# A nanobody interface with an actinomycete glyoxalase

Target, a glyoxalase from Actinomycetes (possibly a single domain of it): MTTLYVLDIPEFDDLVRVARDTGYGIRSAGDYVEVTADGPLVLARDAVGARPAIWFAALTGGYSGRLVHLDEDELCLDEG

Starting binder, a 126-residue nanobody (VHH): QVQLVESGGGSVQAGGSLRLSCAASGNTRGIILLGWFRQAPGKEREGVAALNIINGGIYYADSVKGRFTVSLDNAKNTVYLQMNSLKPEDTALYYCAAVVLVPATGGRRPHLSEYWGQGTQVTVSA

The predicted pose of the binder on its target:
């Protein structure tokens, strides 16, 4: 199971929406939204619509698993 | 407000090295990420390297892994980009960026702001 802890702030509302629409588990936990996948967790920047520098802050809340990559186009976590 | 000032750009031959500096000043208390971006002529701006201050995570673009190193001097509020084994395709205007978490005030939710430097040119000749 792979988890991304997303800051519960407006700049990431679309990230959470895209994650939900993709079929990932969504749970509010205080200042965070927990996004969970059974396997790899993949988010496309184009779908999220994040501004360039803000996109690279998406991991600020932390994650479980292994960061496969974060680039201009995609964030990818897996179970390691 | 955060002000970012880049320095260290210039011209080098392929295989050479340069070290970029980005000094942050102003209200730096809320910075959560410092990073380097670049824009080559006719291309979109791309992320090169970033350091997340909160979790210590470091990102590098695949095209620069093993050649570039980002580091932070907390005492000087300065982020560096050491660029080794430079290639002509590294030619670009390099920008420093900061992401700042603005805390909640007066019914306003917390949010992020981006701040950018003016850029420093790196030119790598064959």
């Amino acid at each position: 199971m792979t988890t991304l802890y997303v800051l519960d702030i407006p700049e990431f509302d679309d990230l959470v929406r895209v994650a939900r629409d993709t079929g990932y588990g969504i749970r509010s936990a205080g200042d965070y939204v927990e996004v969970t996948a059974d396997g790899p967790l993949v988010l496309a920047r184009d779908a999220v619509g994040a501004r360039p520098a803000i996109w690279f802050a998406a991991l600020t809340g932390g994650y479980s698993g292994r960061l496969v990559h974060l680039d201009e186009d995609e964030l990818c976590l897996d179970e390691g | 407000q955060v002000q970012l000032v880049e320095s260290g750009g210039g011209s080098v031959q392929a295989g050479g090295s340069l070290r970029l500096s980005c000094a942050a000043s102003g209200n730096t208390r809320g910075i959560i990420l410092l990073g380097w971006f670049r824009q080559a002529p006719g291309k979109e701006r791309e992320g090169v390297a970033a350091l997340n201050i909160i979790n210590g995570g470091i990102y590098y673009a695949d095209s620069v892994k093993g050649r570039f190193t980002v580091s932070l001097d907390n005492a000087k509020n300065t982020v560096y980009l050491q660029m080794n084994s430079l290639k002509p395709e590294d030619t670009a205007l390099y920008y420093c960026a900061a992401v700042v978490l603005v805390p909640a005030t007066g019914g306003r939710r917390p949010h992020l702001s981006e701040y950018w430097g003016q850029g420093t040119q790196v030119t790598v000749s064959a």

Residues are numbered sequentially along each chain, not by an antibody scheme. The site on the target comprised a loop region from Asp8 to Asp13, a largely nonpolar helical stretch from Pro52 to Leu59 flanked by Arg51 and Thr60, and an edge around Leu70, Asp71 and Glu72. The binder's CDR3 lay against the loop and the start of the helix, while CDR1, CDR2 and part of the framework covered the remainder.

All structures and outcomes here were computed, not measured, with the effect of each change inferred from how a prediction model rated the interface. Each design was made from, and compared with, the working design: the highest-ranked sequence up to that point.

## CDR1 and CDR2 along the helix

Ile32Val, in the binder's CDR1, left the ranking about where it was. Isoleucine had only grazed target Ala57 and Thr60, and the shorter valine settled against Thr60. Elsewhere, binder Glu46 lost contact with target Glu72, and binder Val99 with target Ile54. The starting sequence remained the working design.

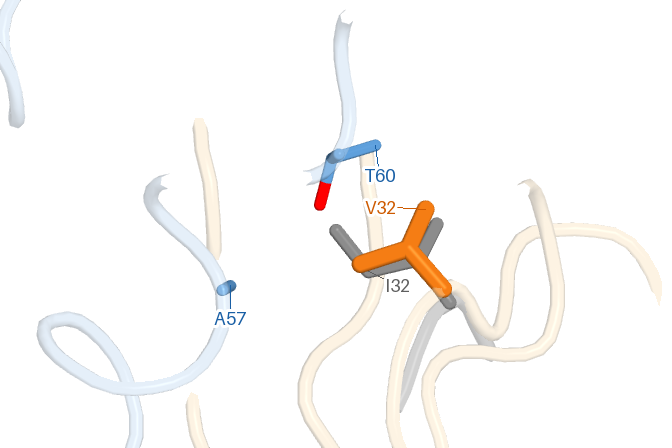
Ile32Val beside target Ala57 and Thr60, with the old side chain in gray, the new one in orange and target residues in blue. Throughout, dashed lines are the polar contacts of just the one model drawn; only those that persist from model to model count as bonds in the text.

The predicted effect of Tyr59Phe, in CDR2, was neutral, and the change was not kept. Phenylalanine lay against target Phe56, Leu70 and Asp71 just as tyrosine had. This suggested that the ring did the packing and the hydroxyl added little.

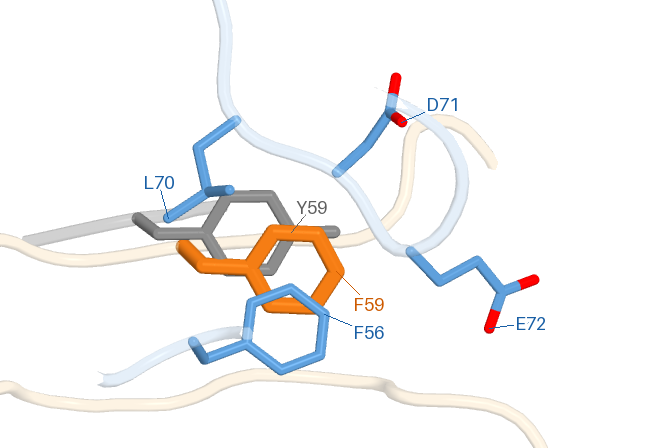
Tyr59Phe with target Phe56, Leu70, Asp71 and Glu72.

Leu33Gly, in CDR1, was predicted to diminish binding. Leucine had covered target Phe56 and Ala57, whereas glycine, lacking a side chain, made no lasting contact. Binder Glu114 also lost its hydrogen bonds to the backbone of target Ala53 and Ile54, and binder Val99 left target Ile54. Removing the leucine probably opened a gap over the nonpolar face of the helix, so it was retained.

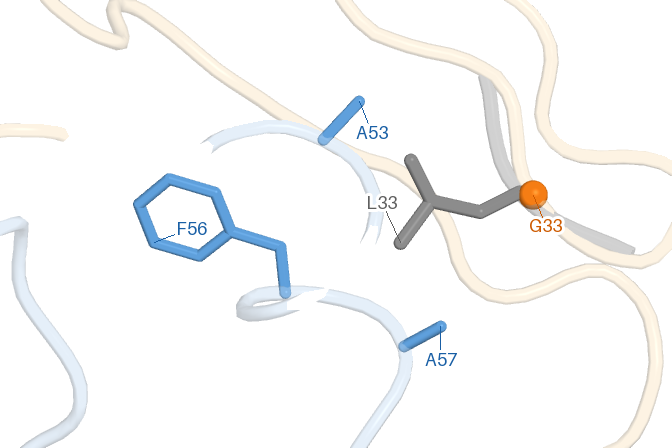
Leu33Gly with target Ala53, Phe56 and Ala57.

## The target loop and both ends of the helix

A design carrying His111Tyr in CDR3 ranked level with the working design and was set aside. Histidine had brushed target Glu11, and tyrosine came near Ile9 and Pro10 as well without packing firmly on any of them. In the framework, binder Glu46 and Gly47 lost their contacts with target Glu72.

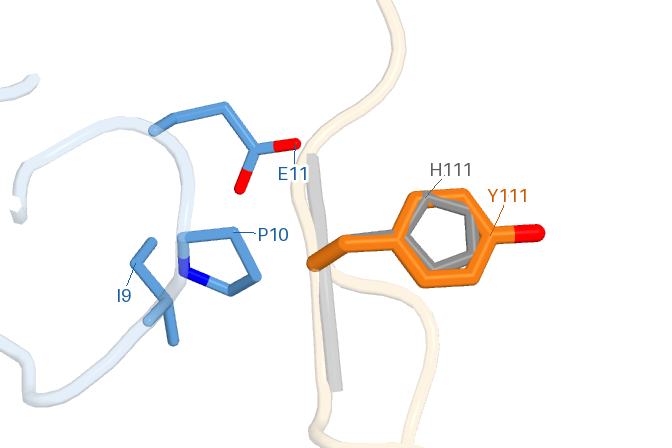
His111Tyr near target Ile9, Pro10 and Glu11.

Asn52Ser, in CDR2, made no appreciable difference to predicted binding and was not adopted. Asparagine's hydrogen bond to target Thr60 gave way to simple packing by serine. Among other shifts, binder Leu33 reached Thr60 and binder Gly47 lost its backbone hydrogen bond to target Glu72. The bond from position 52 seemed dispensable, at least with a small replacement.

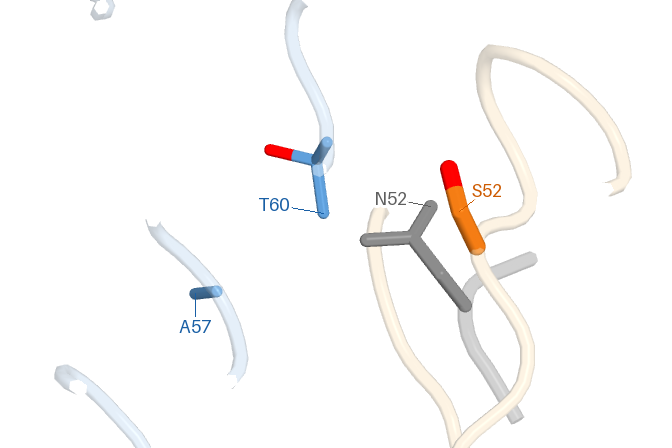
Asn52Ser with target Ala57 and Thr60.

With Leu112Ile in CDR3, the binder was predicted to bind about as tightly as before. Leucine had sat among target Ile9, Glu11, Phe12 and Ile54, where the loop meets the helix, with its backbone hydrogen-bonded to Glu11. Isoleucine, equal in size but branched nearer the backbone, kept all of this except the contact with Phe12. The working design stayed the same.

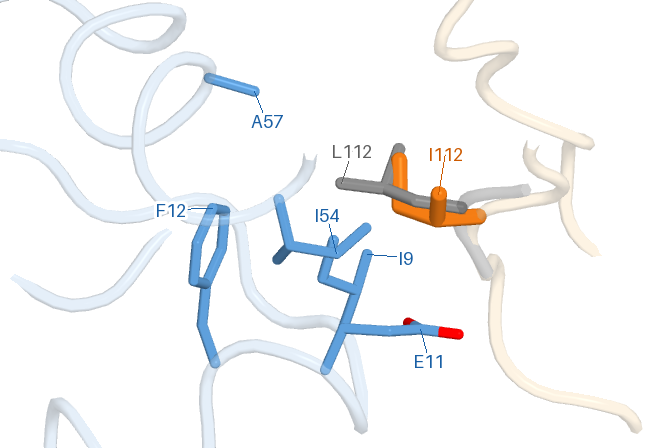
Leu112Ile among target Ile9, Glu11, Phe12, Ile54 and Ala57.

Glu114Val, further along CDR3, ranked neither higher nor lower. Glutamate had formed a salt bridge with target Arg51 and hydrogen bonds to the backbone of Ala53 and Ile54, a natural arrangement for an acid at the start of a helix. Valine only packed on those helix residues, and binder Trp116 lost touch with target Ala53. The polar bonds may have been worth little once the cost of taking a charge out of water was paid.

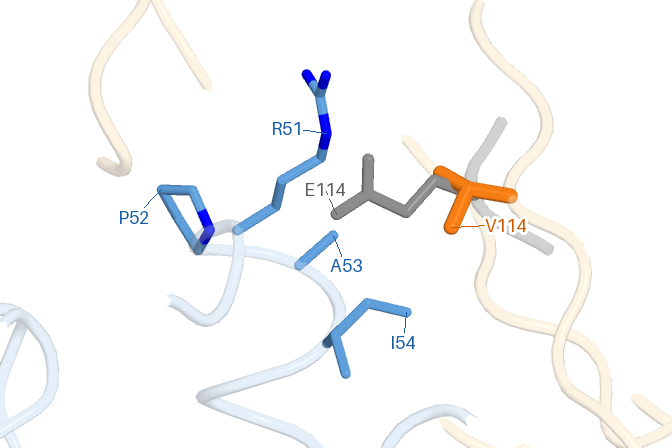
Glu114Val with target Arg51, Pro52, Ala53 and Ile54.

For Glu114Leu, the predicted effect was likewise negligible. Leucine gave up the same polar bonds and rested only on target Ala53, while binder Leu33 lost contact with target Ala57. Position 114 thus appeared tolerant despite glutamate's extensive contacts. Neither replacement was carried forward.

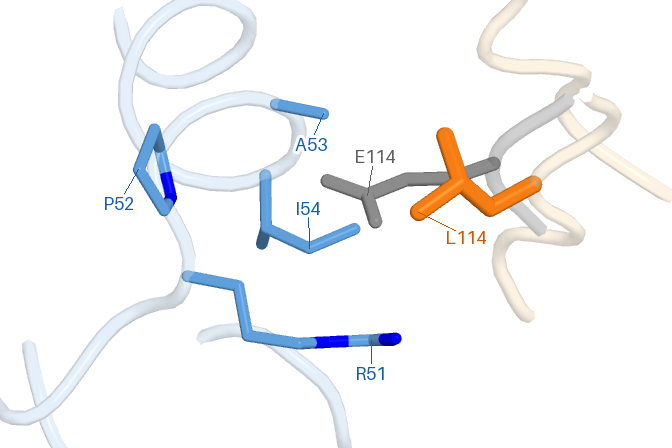
Glu114Leu with target Arg51, Pro52, Ala53 and Ile54.

Asn52Met gave a design that ranked lower and was dropped. Methionine replaced the hydrogen bond to target Thr60 with packing on target Leu59 and Thr60. Binder Asn55 and Tyr59 gained hydrogen bonds to the target backbone, but binder Phe37 came away from target Pro52, and binder Pro110 from target Ile9. Since serine had lost the Thr60 bond without penalty, the likelier cause was a long side chain shifting how the binder sat.

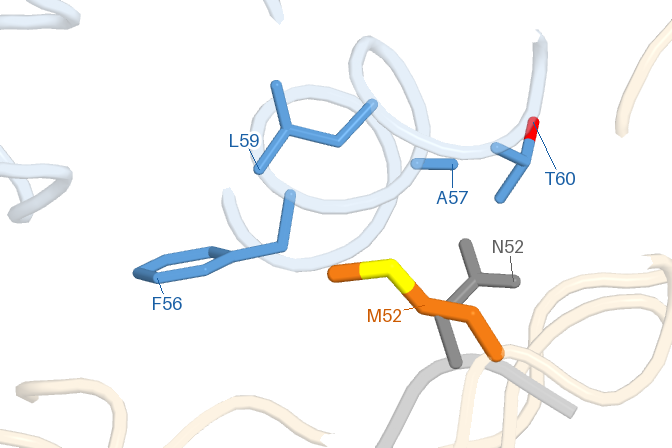
Asn52Met with target Phe56, Ala57, Leu59 and Thr60.

Leu112Phe was predicted to boost binding. Phenylalanine kept leucine's contacts with target Ile9, Glu11, Phe12 and Ile54, along with the backbone hydrogen bond, and extended to Leu7 and Ala57. Binder Ile32 also came to rest on target Thr60, while binder Glu46 left target Glu72. The larger ring apparently filled a hydrophobic hollow that leucine and isoleucine had only partly occupied. This became the working design.

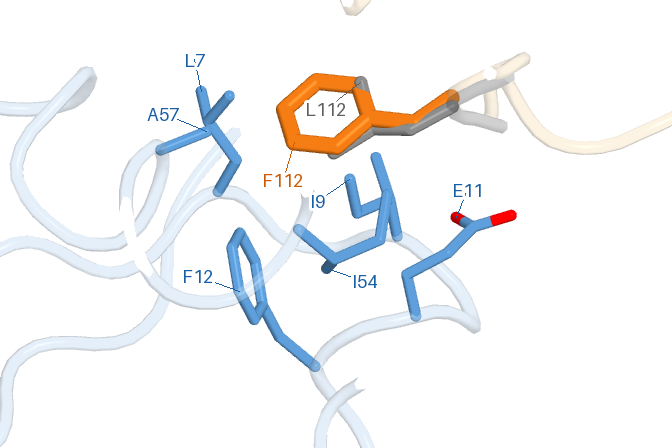
Leu112Phe among target Leu7, Ile9, Glu11, Phe12, Ile54 and Ala57.

Ile32Val, tried again with Phe112 in place, had a positive predicted effect. Both isoleucine and valine packed on target Thr60, and the only other difference was that binder Glu114 stopped packing on target Ala53, so the contacts did not explain the gain. As the same change had been neutral in the starting sequence, its value seemed to depend on Phe112. Val32 joined the working design.

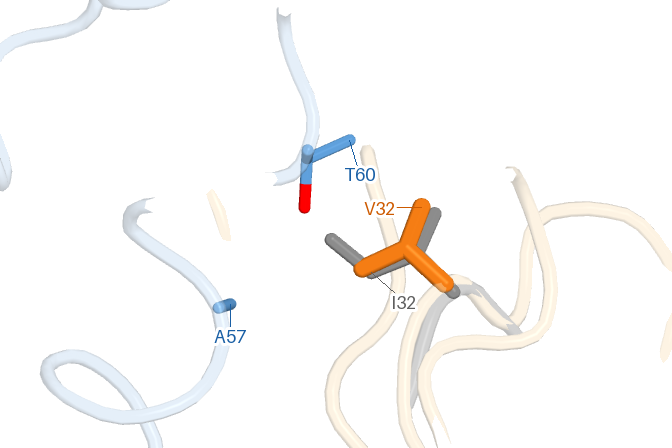
Ile32Val with target Ala57 and Thr60.

Pro110Gly, in CDR3, ranked higher. Proline had packed on target Ile9, and glycine only skimmed Ile9 and Pro10. However, neighboring binder Arg109, which had salt bridges to target Asp8 and Asp13, gained a hydrogen bond to the backbone of Ile9. Further away, binder Asp62 replaced Gly47 in making a backbone hydrogen bond to target Glu72, and binder Glu114 packed less closely on target Arg51. Freed from proline's rigid ring, CDR3 may have fitted the target loop more closely. The working design now carried Val32, Gly110 and Phe112.

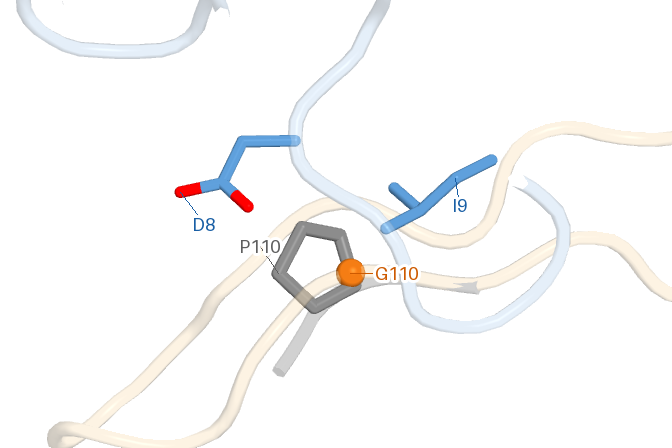
Pro110Gly beside target Asp8 and Ile9.

The design with His111Phe was predicted to bind more weakly and was not kept. Both rings made only glancing contact with target Ile9, Pro10 and Glu11, although binder Asp62 lost its bond to target Glu72. The local contacts gave no clear reason. A wholly nonpolar ring may have suited this peripheral spot less than histidine or tyrosine, but tyrosine had been tried in a different background.

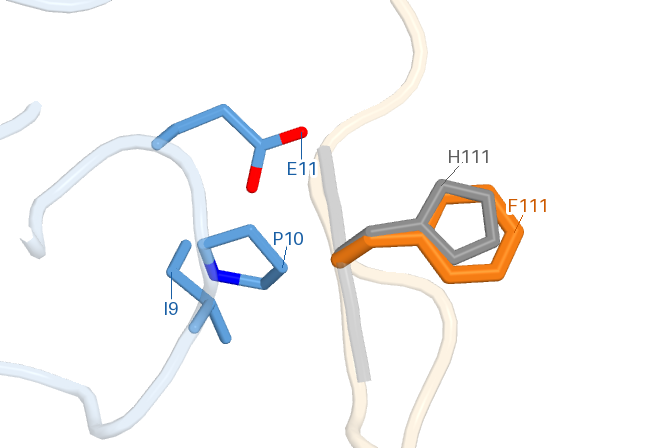
His111Phe near target Ile9, Pro10 and Glu11.

## CDR2 around target Phe56 and Thr60

Tyr59Lys had a strongly negative predicted effect. In the working design, tyrosine lay on target Phe56, Leu59 and Leu70, whereas lysine scarcely reached Leu67 and Leu70. Binder Asp62 also moved away from target Asp71 and Glu72. Given that phenylalanine had been tolerated, this nonpolar patch appeared to need a broad ring, which a flexible, charged chain could not replace. Tyrosine stayed.

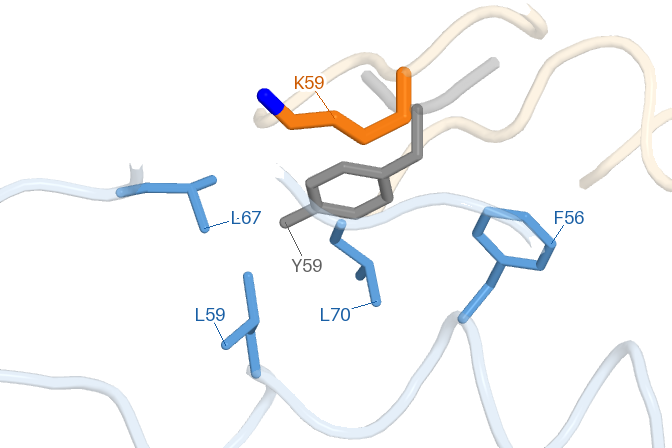
Tyr59Lys with target Phe56, Leu59, Leu67 and Leu70.

With Asn52Thr, the design ranked far lower and was discarded. Threonine lost the hydrogen bond to target Thr60 and merely grazed Phe56. Binder Ala50 came off target Phe56, binder Ile54 off target Thr60, and binder Asp62 off target Glu72, despite a new salt bridge from binder Glu44 to target Arg45. Serine had been neutral in the starting sequence, so threonine's extra methyl group near the backbone may have disturbed the seating of CDR2.

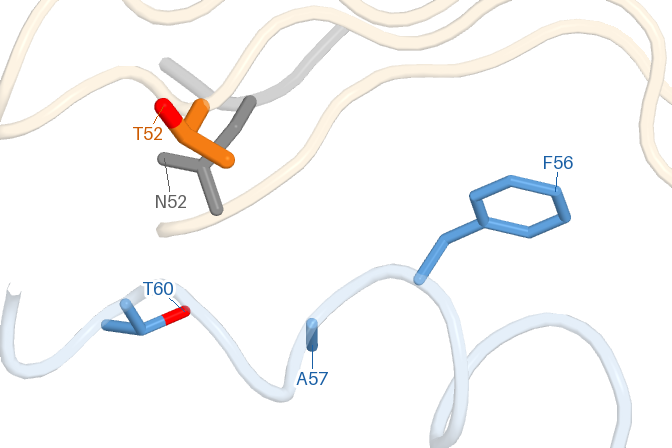
Asn52Thr with target Phe56, Ala57 and Thr60.

Asn55Ser, also in CDR2, was predicted to diminish binding. Asparagine had hydrogen-bonded to the backbone of target Leu59 at the end of the helix, and serine was probably too short to do the same, making only faint contact. The bond from binder Asp62 to target Glu72 disappeared too. Asparagine was retained.

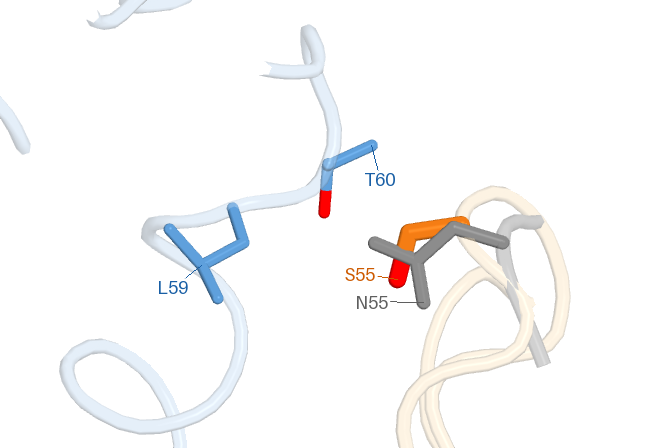
Asn55Ser with target Leu59 and Thr60.

## CDR3 near target Leu7 and Ile9

Leu101Val, in CDR3, was predicted to bind much more weakly and was not adopted. Leucine had touched target Leu7 and Ile9 only lightly, and valine made no consistent contact. Binder Val99 and Glu114 gained contacts around the start of the helix, while binder Ala50 left target Phe56 and binder Asp62 left target Asp71 and Glu72. So little direct contact hardly explained so large a drop, and leucine may instead have supported the shape of CDR3.

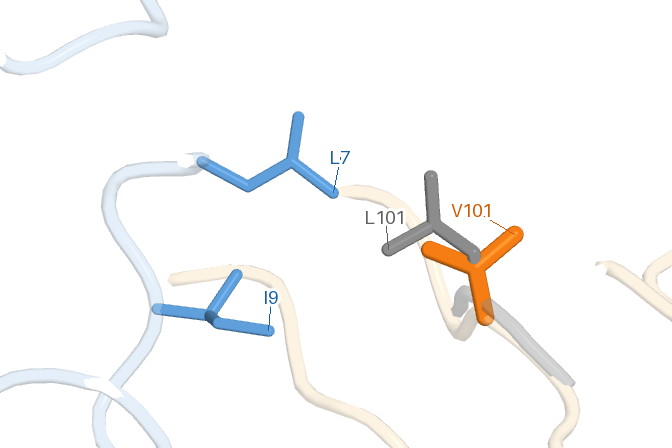
Leu101Val near target Leu7 and Ile9.

Leu101Phe also ranked lower, though less severely, and the working design stood. Phenylalanine just brushed target Ile9, and the backbone hydrogen bond to target Glu72 passed from binder Asp62 back to Gly47. With both a smaller and a larger side chain disfavored, leucine's particular shape seemed to matter.

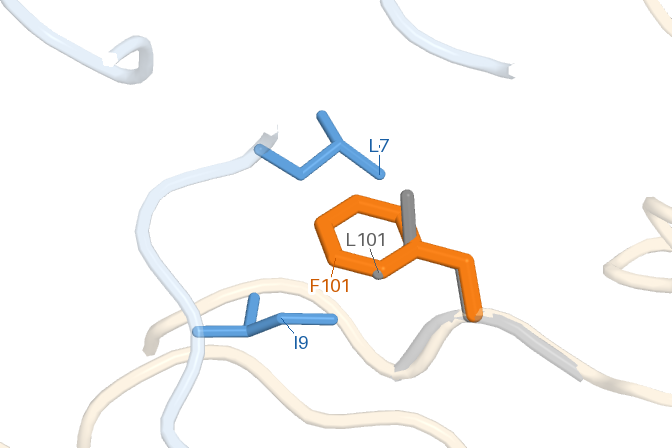
Leu101Phe near target Leu7 and Ile9.

## The resulting interface

The best design overall combined Ile32Val, Pro110Gly and Leu112Phe. It ranked far higher than the starting binder, and its interface was predicted with confidence.

Final sequence: QVQLVESGGGSVQAGGSLRLSCAASGNTRGIVLLGWFRQAPGKEREGVAALNIINGGIYYADSVKGRFTVSLDNAKNTVYLQMNSLKPEDTALYYCAAVVLVPATGGRRGHFSEYWGQGTQVTVSA

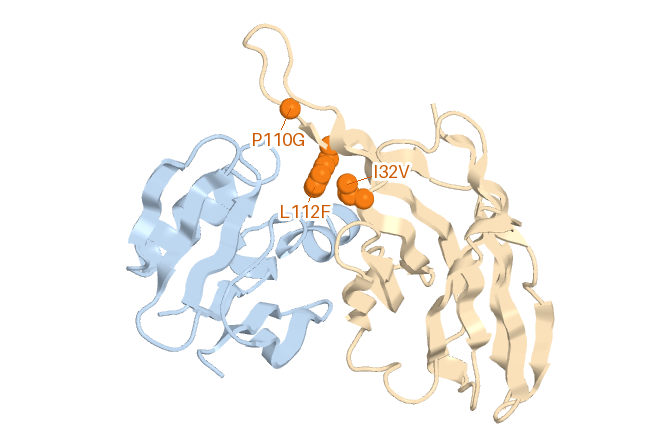
The whole final complex, with the target in pale blue, the binder in pale orange and the side chains that differ from the start as orange spheres.

## What the predictions favored against this target

The predictions favored thorough hydrophobic coverage of the helix and the hollow beside it. That meant phenylalanine at binder position 112, between target Leu7, Ile9, Phe12, Ile54 and Ala57; leucine at 33, over target Phe56 and Ala57; and an aromatic ring at 59, against target Phe56 and Leu70. Glycine at 33 and especially lysine at 59 were substitutions to avoid.

At the end of the helix, the predictions preferred asparagine to serine at binder position 55, where it reached the target backbone. Position 52 accepted asparagine or serine, but not long methionine or branched threonine. Valine at 32 was favored once Phe112 was present.

In CDR3, the predictions favored glycine at 110 and leucine at 101, and disfavored phenylalanine at 111, although these positions had little direct contact with the target. Binder Arg109 paired with target Asp8 and Asp13 but was never varied, so its contribution remained untested. The salt bridge from binder Glu114 to target Arg51 could be lost at no evident cost. For this site, the predictions favored filling the nonpolar surface while keeping the residues that appeared to seat CDR2 and CDR3 against it.